User: The target is a nitrate/nitrite response regulator protein from Gammaproteobacteria, possibly just one domain of it, and the binder is an antibody Fv.

Target: MQEKLKVLLIDDHPLMRRGIKQLIELEENFEVIADVGSGAEGISVALQTSPDLIILDLNMKGLSGLDTLRGLRAEEVDARIAILTVSDAKNDILL

Starting design: VH: QVQLLQSGAELVRPGSSVKISCKASGYSFTRYFMHWVKQRPGQGLEWIGQIDPKRGRTHYNGNFRDKATLTADKSSSTAYMHLSSLTSEDSAVYFCARFNSPRNAFDYWGQGTLVTVSA VL: DIQMTQSPASLSVSVGETVTITCRASENVKIYLIWYQQKQGKSPQLLVYAADNLADGVPSRFSGSGSGTQYSLKINSLQSEDFGSYYCQHRKTVDSTFGAGTKLEIK

A model of the two together, with the target as the first chain:
């Protein structure tokens, strides 16, 4: 039995977040277990769910995606972290 | 169906320790965090801590940091809580509960394990 | 730590009445608010999640509401099986806490 990879989505735009979630869920190997609108919420959820993959939109207004990435590293979150840009989500995977 | 089955009641002396088990069935044990909750007789619920059964990482309520140790055995789908240096304040029912991430809530609970600390 | 203040501590009511239980957080919990029901001698059961979503199998006479620091659980037309204790919980942080509980007793 194949287990789906747990995905946490962090993006501060609700419409963008919904669209990205739909794209991720087209892949049978992934399950979006949470989507959140801020970096702080994202770090907290990561510590409570231990996702396999975190999709982080670098283009968040307000608190930068880099600050969120630094926070995830400081908490030693053991997930792969993929960075999204407006151009191509697949090209922005950062581990 | 999802079930969390806890070990039976314990009657123990002050100063001793006890290990409570919580056997999970009906779901993928490693996909869900397990939480533990204390309820003293006639009292409310008190969160003890959580464990990621896949990775073994734990987080504790500060009041329990020197009291409780959470472990998990992936091969038997069983979570454990070890309580040390027991006093009468530790007499309580202890629950395990599964964390459901989409709901951000405890969706299934064990039946509870009564621990009685008596001289 | 986020403190949860639940009121009332107990309530004596009759079948058919409408009951409201409140839960106040010491800071904004952004709808990470949950309600559990615990009947005497039983385990707690999930009742409401994300402030206002009913768990599967929960009767429609239950409803949750609120935002920010103040949340409520309402039971319309109370039934005999609804007596017991009710607890709110926040899940905004890893160090989650429960309210002290509300015991709902038959009048």
């Amino acid at each position: 039995m194949q287990e789906k990879l747990k995905v946490l989505l962090i993006d501060d735009h609700p419409l963008m977040r919904r669209g990205i979630k739909q794209l991720i869920e087209l892949e049978e190997n992934f399950e979006v277990i949470a989507d959140v609108g801020s970096g702080a919420e994202g770090i907290s959820v990561a510590l409570q769910t231990s996702p396999d993959l975190i999709i982080l939109d670098l283009n968040m207004k307000g608190l930068s995606g880099l600050d969120t990435l630094r926070g995830l590293r400081a908490e030693e979150v053991d997930a792969r972290i993929a960075i999204l840009t407006v151009s191509d989500a697949k090209n922005d995977i950062l581990l | 169906q999802v079930q969390l089955l806890q070990s039976g009641a314990e009657l123990v002396r002050p100063g001793s320790s006890v290990k409570i088990s919580c056997k999970a069935s009906g779901y993928s044990f490693t996909r869900y965090f397990m939480h533990w909750v204390k309820q003293r007789p006639g009292q409310g619920l008190e969160w003890i801590g959580q464990i990621d059964p896949k990775r073994g990482r734990t987080h504790y309520n500060g009041n329990f940091r020197d009291k409780a140790t959470l472990t998990a055995d992936k091969s038997s789908s069983t979570a454990y809580m070890h309580l040390s240096s027991l006093t009468s304040e530790d007499s309580a029912v202890y629950f395990c509960a599964r964390f459901n991430s989409p709901r951000n809530a405890f969706d299934y609970w064990g039946q509870g394990t009564l621990v009685t600390v008596s001289a | 730590d986020i403190q949860m203040t639940q009121s009332p501590a107990s309530l004596s009511v009759s079948v058919g009445e409408t009951v409201t239980i409140t839960c106040r957080a010491s800071e904004n919990v952004k709808i990470y608010l949950i309600w559990y029901q615990q009947k005497q001698g039983k385990s707690p059961q999930l009742l409401v999640y994300a402030a206002d979503n009913l768990a599967d199998g929960v009767p429609s006479r239950f409803s949750g509401s609120g935002s920010g620091t103040q949340y409520s659980l309402k039971i319309n037309s109370l039934q005999s099986e609804d007596f017991g204790s009710y607890y709110c919980q926040h899940r905004k942080t890893v160090d989650s806490t429960f309210g002290a509980g509300t015991k709902l007793e038959i009048k």

Where does the antibody sit?

Expert: The heavy chain (HC) reaches from target Glu3, Lys6 and Glu31 across to Ser50 and Asp78. The light chain (LC) meets a target helix bearing Glu41, Ser44 and Gln48. Numbering runs sequentially along each chain, not by an antibody scheme. All structures and binding outcomes here are computed, not measured.

User: What does HC S28D do to the starting design?

Expert: The predicted effect is strongly negative. HC Ser28, in CDR-H1, hydrogen bonds to target Glu3, and with Asp there the complex cannot be modelled reliably. The likely trouble is that a hydrogen bond donor gives way to a negative charge facing another acid.

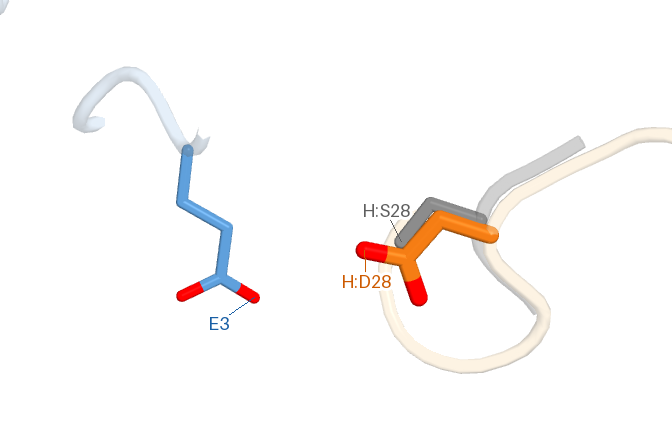
HC S28D beside target Glu3, with the old side chain in gray, the new one in orange and target residues in blue. Only one of the repeated predictions is pictured each time, with dashes for its possible hydrogen bonds; some don't hold up in repeat predictions, and the text doesn't count them.

User: And HC R31L, in the same loop?

Expert: It is predicted to bind far worse. HC Arg31 forms a salt bridge with target Glu31, hydrogen bonds to the Lys4 backbone and rests against Glu3 and Lys6. Leu offers neither charge nor side-chain hydrogen bonds, which may be why no dependable binding pose emerges.

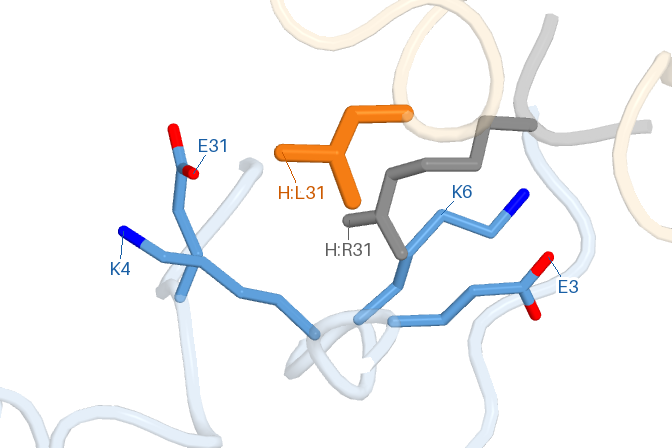
HC R31L with target Glu3, Lys4, Lys6 and Glu31.

User: How does HC R55S fare?

Expert: Predicted binding is weaker. HC Arg55, in CDR-H2, hydrogen bonds to target Ser50 and pairs with Asp78, though it also lies near the positive Lys6. The Ser variant's placement is uncertain, but losing the reach and charge of Arg plausibly outweighs any relief from repulsion.

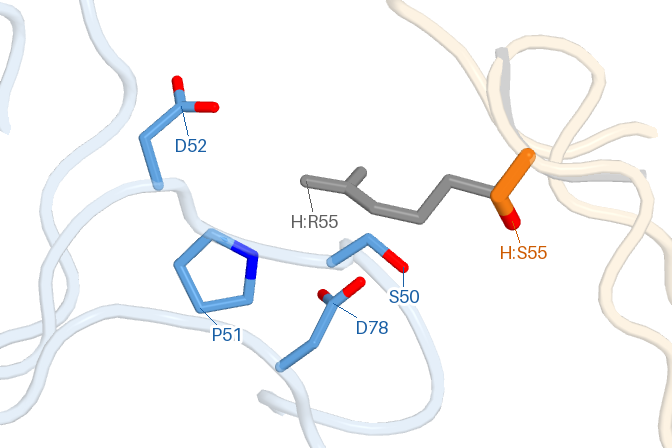
HC R55S with target Ser50, Pro51, Asp52 and Asp78.

User: What about a small polar residue at HC 31, with R31S?

Expert: That is computed to be highly unfavorable, again without a trustworthy pose. Ser can hydrogen bond, but it is short and cannot replace the salt bridge to target Glu31. Since Leu and Ser both fare badly, the loss of Arg seems to matter more than what replaces it.

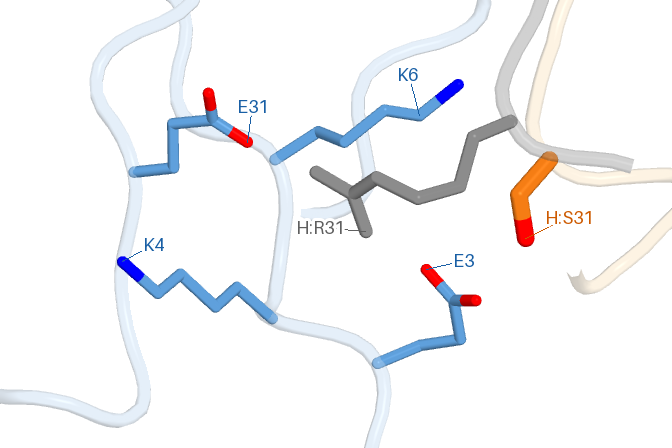
HC R31S with target Glu3, Lys4, Lys6 and Glu31.

User: What happens with HC S101D?

Expert: The variant is predicted to bind better and becomes the best design so far. HC Ser101, in CDR-H3, hydrogen bonds to the backbone of target Ile33. Asp instead forms a salt bridge with Lys6 and nestles against Ile33 and Thr49. HC Arg31 also shifts its hydrogen bond from target Lys4 to Lys6, bringing two positive charges close. Giving Lys6 an acidic partner probably accounts for the gain.

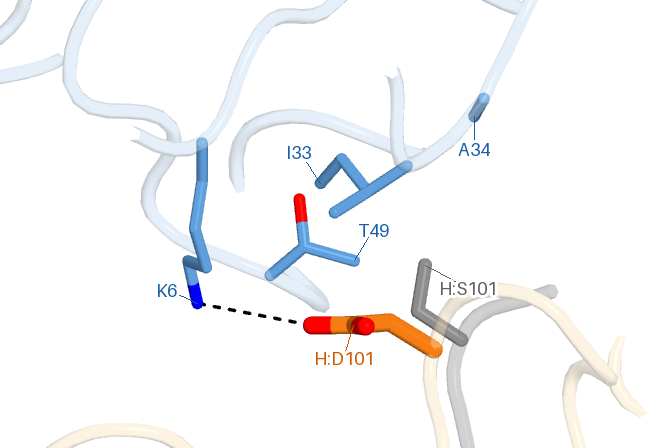
HC S101D with target Lys6, Ile33, Ala34 and Thr49.

User: With that carried forward, what does HC D101E do?

Expert: Predicted binding is much weaker than for the best design so far. The contacts do not explain it: Glu keeps the salt bridge to target Lys6 and the packing on Ile33 and Thr49, and contacts even appear elsewhere. Perhaps the extra methylene is hard to accommodate. HC Asp101 stays.

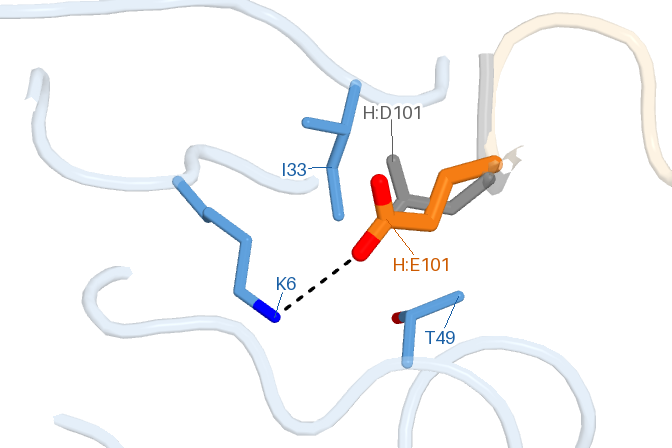
HC D101E with target Lys6, Ile33 and Thr49.

User: And next door, HC P102D?

Expert: Its predicted effect is strongly negative. HC Pro102 only grazes target Glu31 and Ile33, yet the Asp variant has no reliable docked arrangement. A carboxylate so near target Glu31 would probably be repelled.

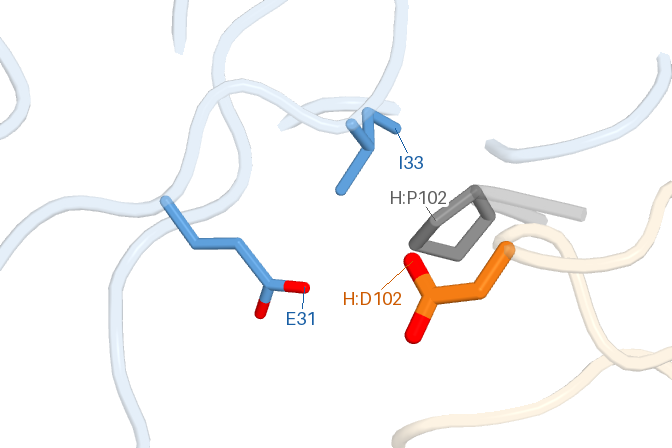
HC P102D with target Glu31 and Ile33.

User: What comes of HC K54N?

Expert: It is predicted to bind much worse. HC Lys54, in CDR-H2, makes a salt bridge with target Asp52, whereas Asn holds no consistent contact with the target. The arginines at HC 31, 55 and 57 pick up hydrogen bonds, but these apparently cannot make up for the lost charge pair.

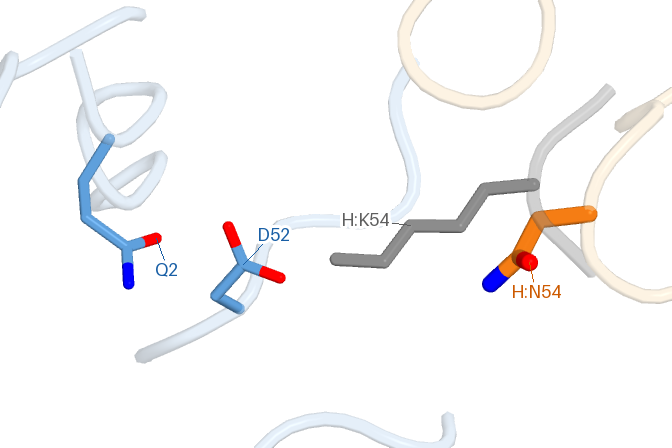
HC K54N with target Gln2 and Asp52.

User: On the light chain, what about LC R91A?

Expert: This is computed to be favorable, so the best design so far now carries HC S101D and LC R91A. LC Arg91, in CDR-L3, hydrogen bonds to target Gln48, and Ala still does so through its backbone. LC Tyr32 gains packing on target Glu41, while LC Val94 loses its contact with Gln48. The long, charged side chain appears unnecessary, and removing it may let the light chain settle better against the helix.

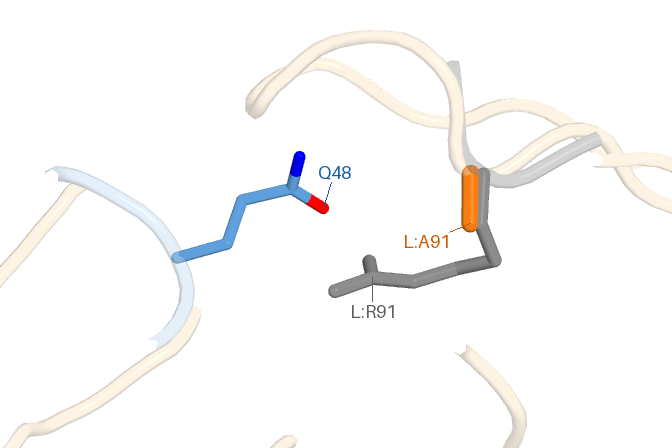
HC-partnering light chain mutation LC R91A with target Gln48.

User: How does HC R31N do on that background?

Expert: Predicted binding is far weaker. HC Arg31 now packs on target Lys6, hydrogen bonds to it through its own backbone and keeps the salt bridge to Glu31. With Asn, the binding mode is left unresolved. As with Leu and Ser, the missing long cation is the likely cause.

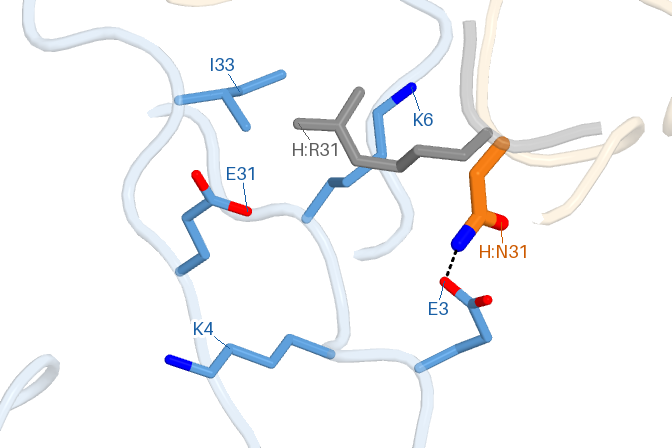
HC R31N with target Glu3, Lys4, Lys6, Glu31 and Ile33.

User: What does LC Y32R do?

Expert: The predicted effect is negative. LC Tyr32, in CDR-L1, both hydrogen bonds to target Glu41 and packs against it. Arg replaces those contacts with a salt bridge. The ring's fit seems to be worth more here than an ion pair, which must compete with water.

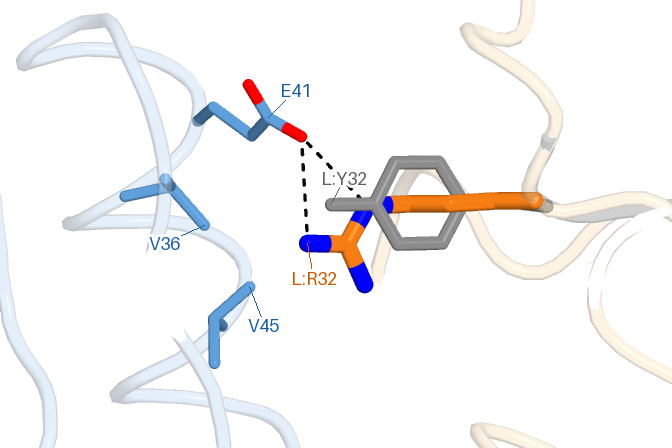
LC Y32R with target Val36, Glu41 and Val45.

User: And HC R57K?

Expert: Predicted binding is about the same, and the mutation is not kept. HC Arg57, in CDR-H2, hydrogen bonds to the backbone of target Glu75, and Lys reaches the backbones of both Glu75 and Glu76. Either long, positive donor seems able to serve this loop.

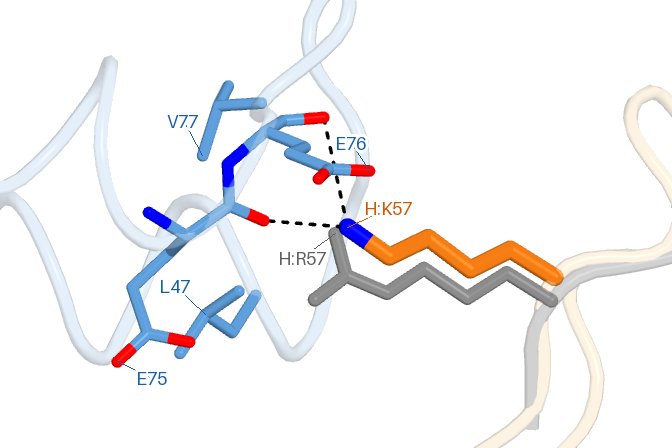
HC R57K with target Leu47, Glu75, Glu76 and Val77.

User: What is the result of LC K92H?

Expert: The variant is predicted to bind worse. LC Lys92, in CDR-L3, hydrogen bonds to target Ser44 through its backbone, and His does the same, so the contacts leave the drop unexplained. Less positive charge near an acidic target is one possibility.

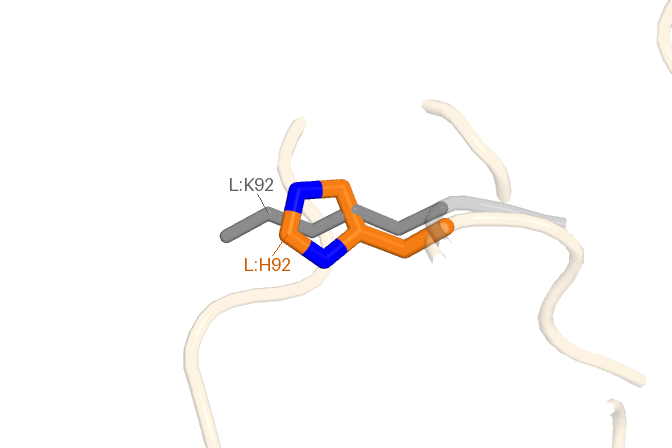
LC K92H, with no target residue near enough to be drawn.

User: How about HC F33N?

Expert: Predicted binding is stronger, and this mutation joins the other two in the best design so far. HC Phe33, in CDR-H1, lies against target Gln48, Thr49 and Ser50. Asn instead hydrogen bonds to the Gln48 backbone and to Ser50, suggesting that an amide suits this polar patch better than a ring.

CDR-H2 rearranges too. HC Asp52 trades its hydrogen bond to target Ser50 for packing and comes near the like-charged Asp78. HC Arg55 loses its salt bridge to target Asp78, while HC Arg57 gives up the Glu75 backbone and gains a salt bridge with Glu76. These shifts may contribute as well.

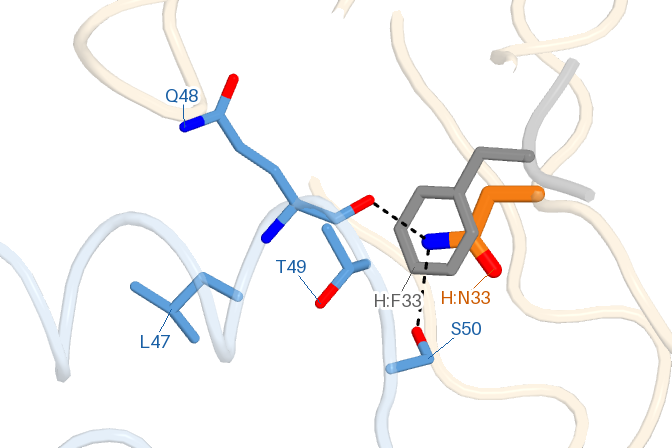
HC F33N with target Leu47, Gln48, Thr49 and Ser50.

User: With HC Asn33 in place, what does HC R31N do?

Expert: It is computed to be very unfavorable here too, but this time the pose is interpretable. Asn keeps the backbone hydrogen bond and packing with target Lys6, yet the salt bridge to Glu31 is gone. LC Lys92 also loses a backbone hydrogen bond to target Gln48. Together with the other replacements, this points to the salt bridge as the main contribution of HC Arg31.

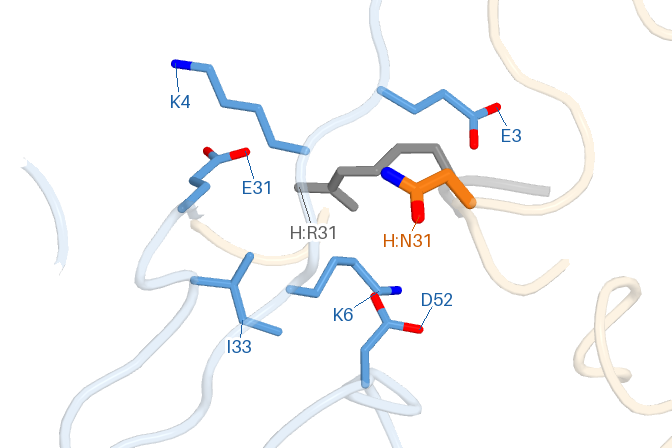
HC R31N with target Glu3, Lys4, Lys6, Glu31, Ile33 and Asp52.

User: What about HC R57N?

Expert: Its predicted effect is negative. In the best design so far, HC Arg57 forms salt bridges with target Glu76 and Asp78 and hydrogen bonds to the Glu76 backbone. Asn merely brushes Asp78, and HC Asp52 moving out of repulsive range of that residue does not compensate. Given that Lys was tolerated earlier, length and positive charge seem to be what count.

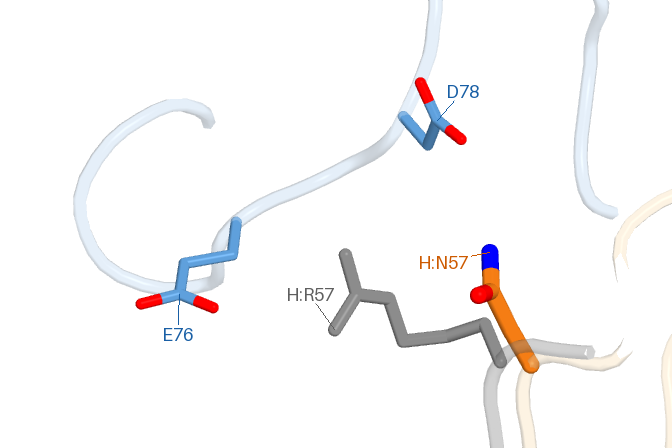
HC R57N with target Glu76 and Asp78.

User: How does HC P102K compare?

Expert: The predicted effect is neutral, so HC Pro102 stays. Where Pro makes only glancing contact, Lys packs on target Glu31 and forms a salt bridge with it. HC Arg31 gains a hydrogen bond to the target Lys4 backbone, while LC Lys92 loses its bond to Gln48, so gains and losses may cancel. The contrast with Asp fits a spot that accepts positive charge but resists negative charge.

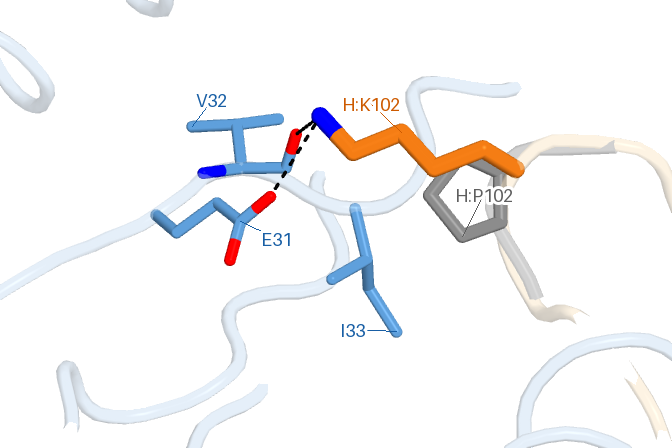
HC P102K with target Glu31, Val32 and Ile33.

User: And HC T30I?

Expert: Predicted binding is essentially unchanged, and the mutation is not carried forward. HC Thr30, in CDR-H1, hydrogen bonds to target Glu3, while Ile hardly reaches it. That bond, near the target's N-terminus, apparently contributes little.

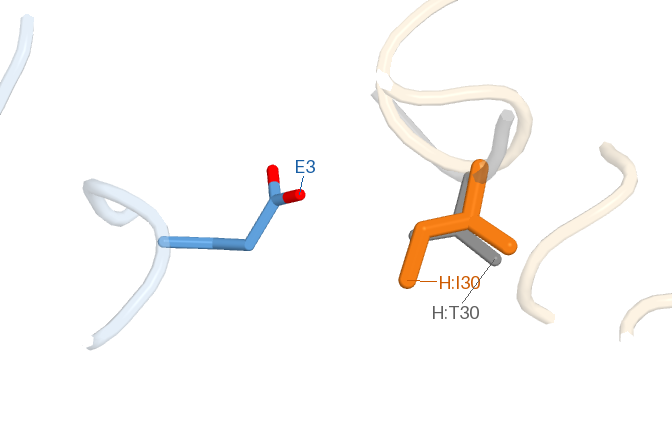
HC T30I with target Glu3.

User: Which design is best overall?

Expert: The one carrying HC F33N/S101D and LC R91A. It is predicted to bind far better than the starting design, and its interface is modelled with confidence.

Final design: VH: QVQLLQSGAELVRPGSSVKISCKASGYSFTRYNMHWVKQRPGQGLEWIGQIDPKRGRTHYNGNFRDKATLTADKSSSTAYMHLSSLTSEDSAVYFCARFNDPRNAFDYWGQGTLVTVSA VL: DIQMTQSPASLSVSVGETVTITCRASENVKIYLIWYQQKQGKSPQLLVYAADNLADGVPSRFSGSGSGTQYSLKINSLQSEDFGSYYCQHAKTVDSTFGAGTKLEIK

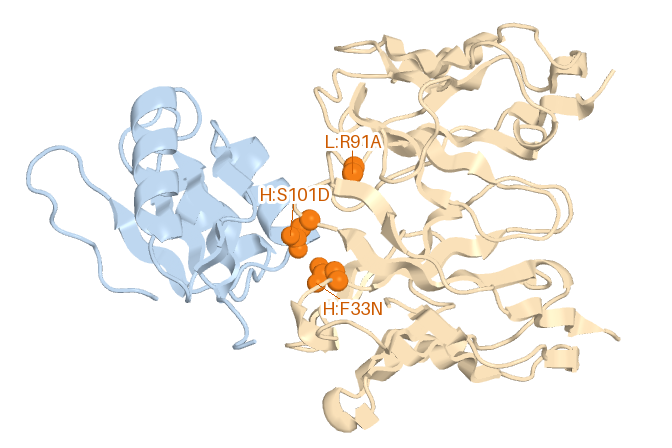
The whole final complex, with the target in pale blue, the binder in pale orange and the side chains that differ from the start as orange spheres.

User: So what does this target want from a binder?

Expert: The predictions favor long, positive side chains facing its acids. HC Arg31 pairs with target Glu31, HC Lys54 and Arg55 with target Asp52, and HC Arg57 with target Glu76 and Asp78. Every neutral replacement tried at those positions weakens predicted binding, while Lys appears acceptable at HC 57. Target Lys6 calls for the opposite charge, specifically the short Asp at HC 101.

Around target Gln48 and Ser50, the predictions favor compact residues that hydrogen bond: Asn at HC 33 through its amide, and Ala at LC 91 through its backbone. Against target Glu41 they prefer Tyr at LC 32, which both packs and hydrogen bonds, and they favor keeping Lys at LC 92.

They argue against Asp at HC 28 or HC 102, where it approaches target glutamates, and against Glu at HC 101. A new salt bridge alone is no assurance of a predicted gain: Lys at HC 102 changes little, and Arg at LC 32 does worse than the ring it replaces.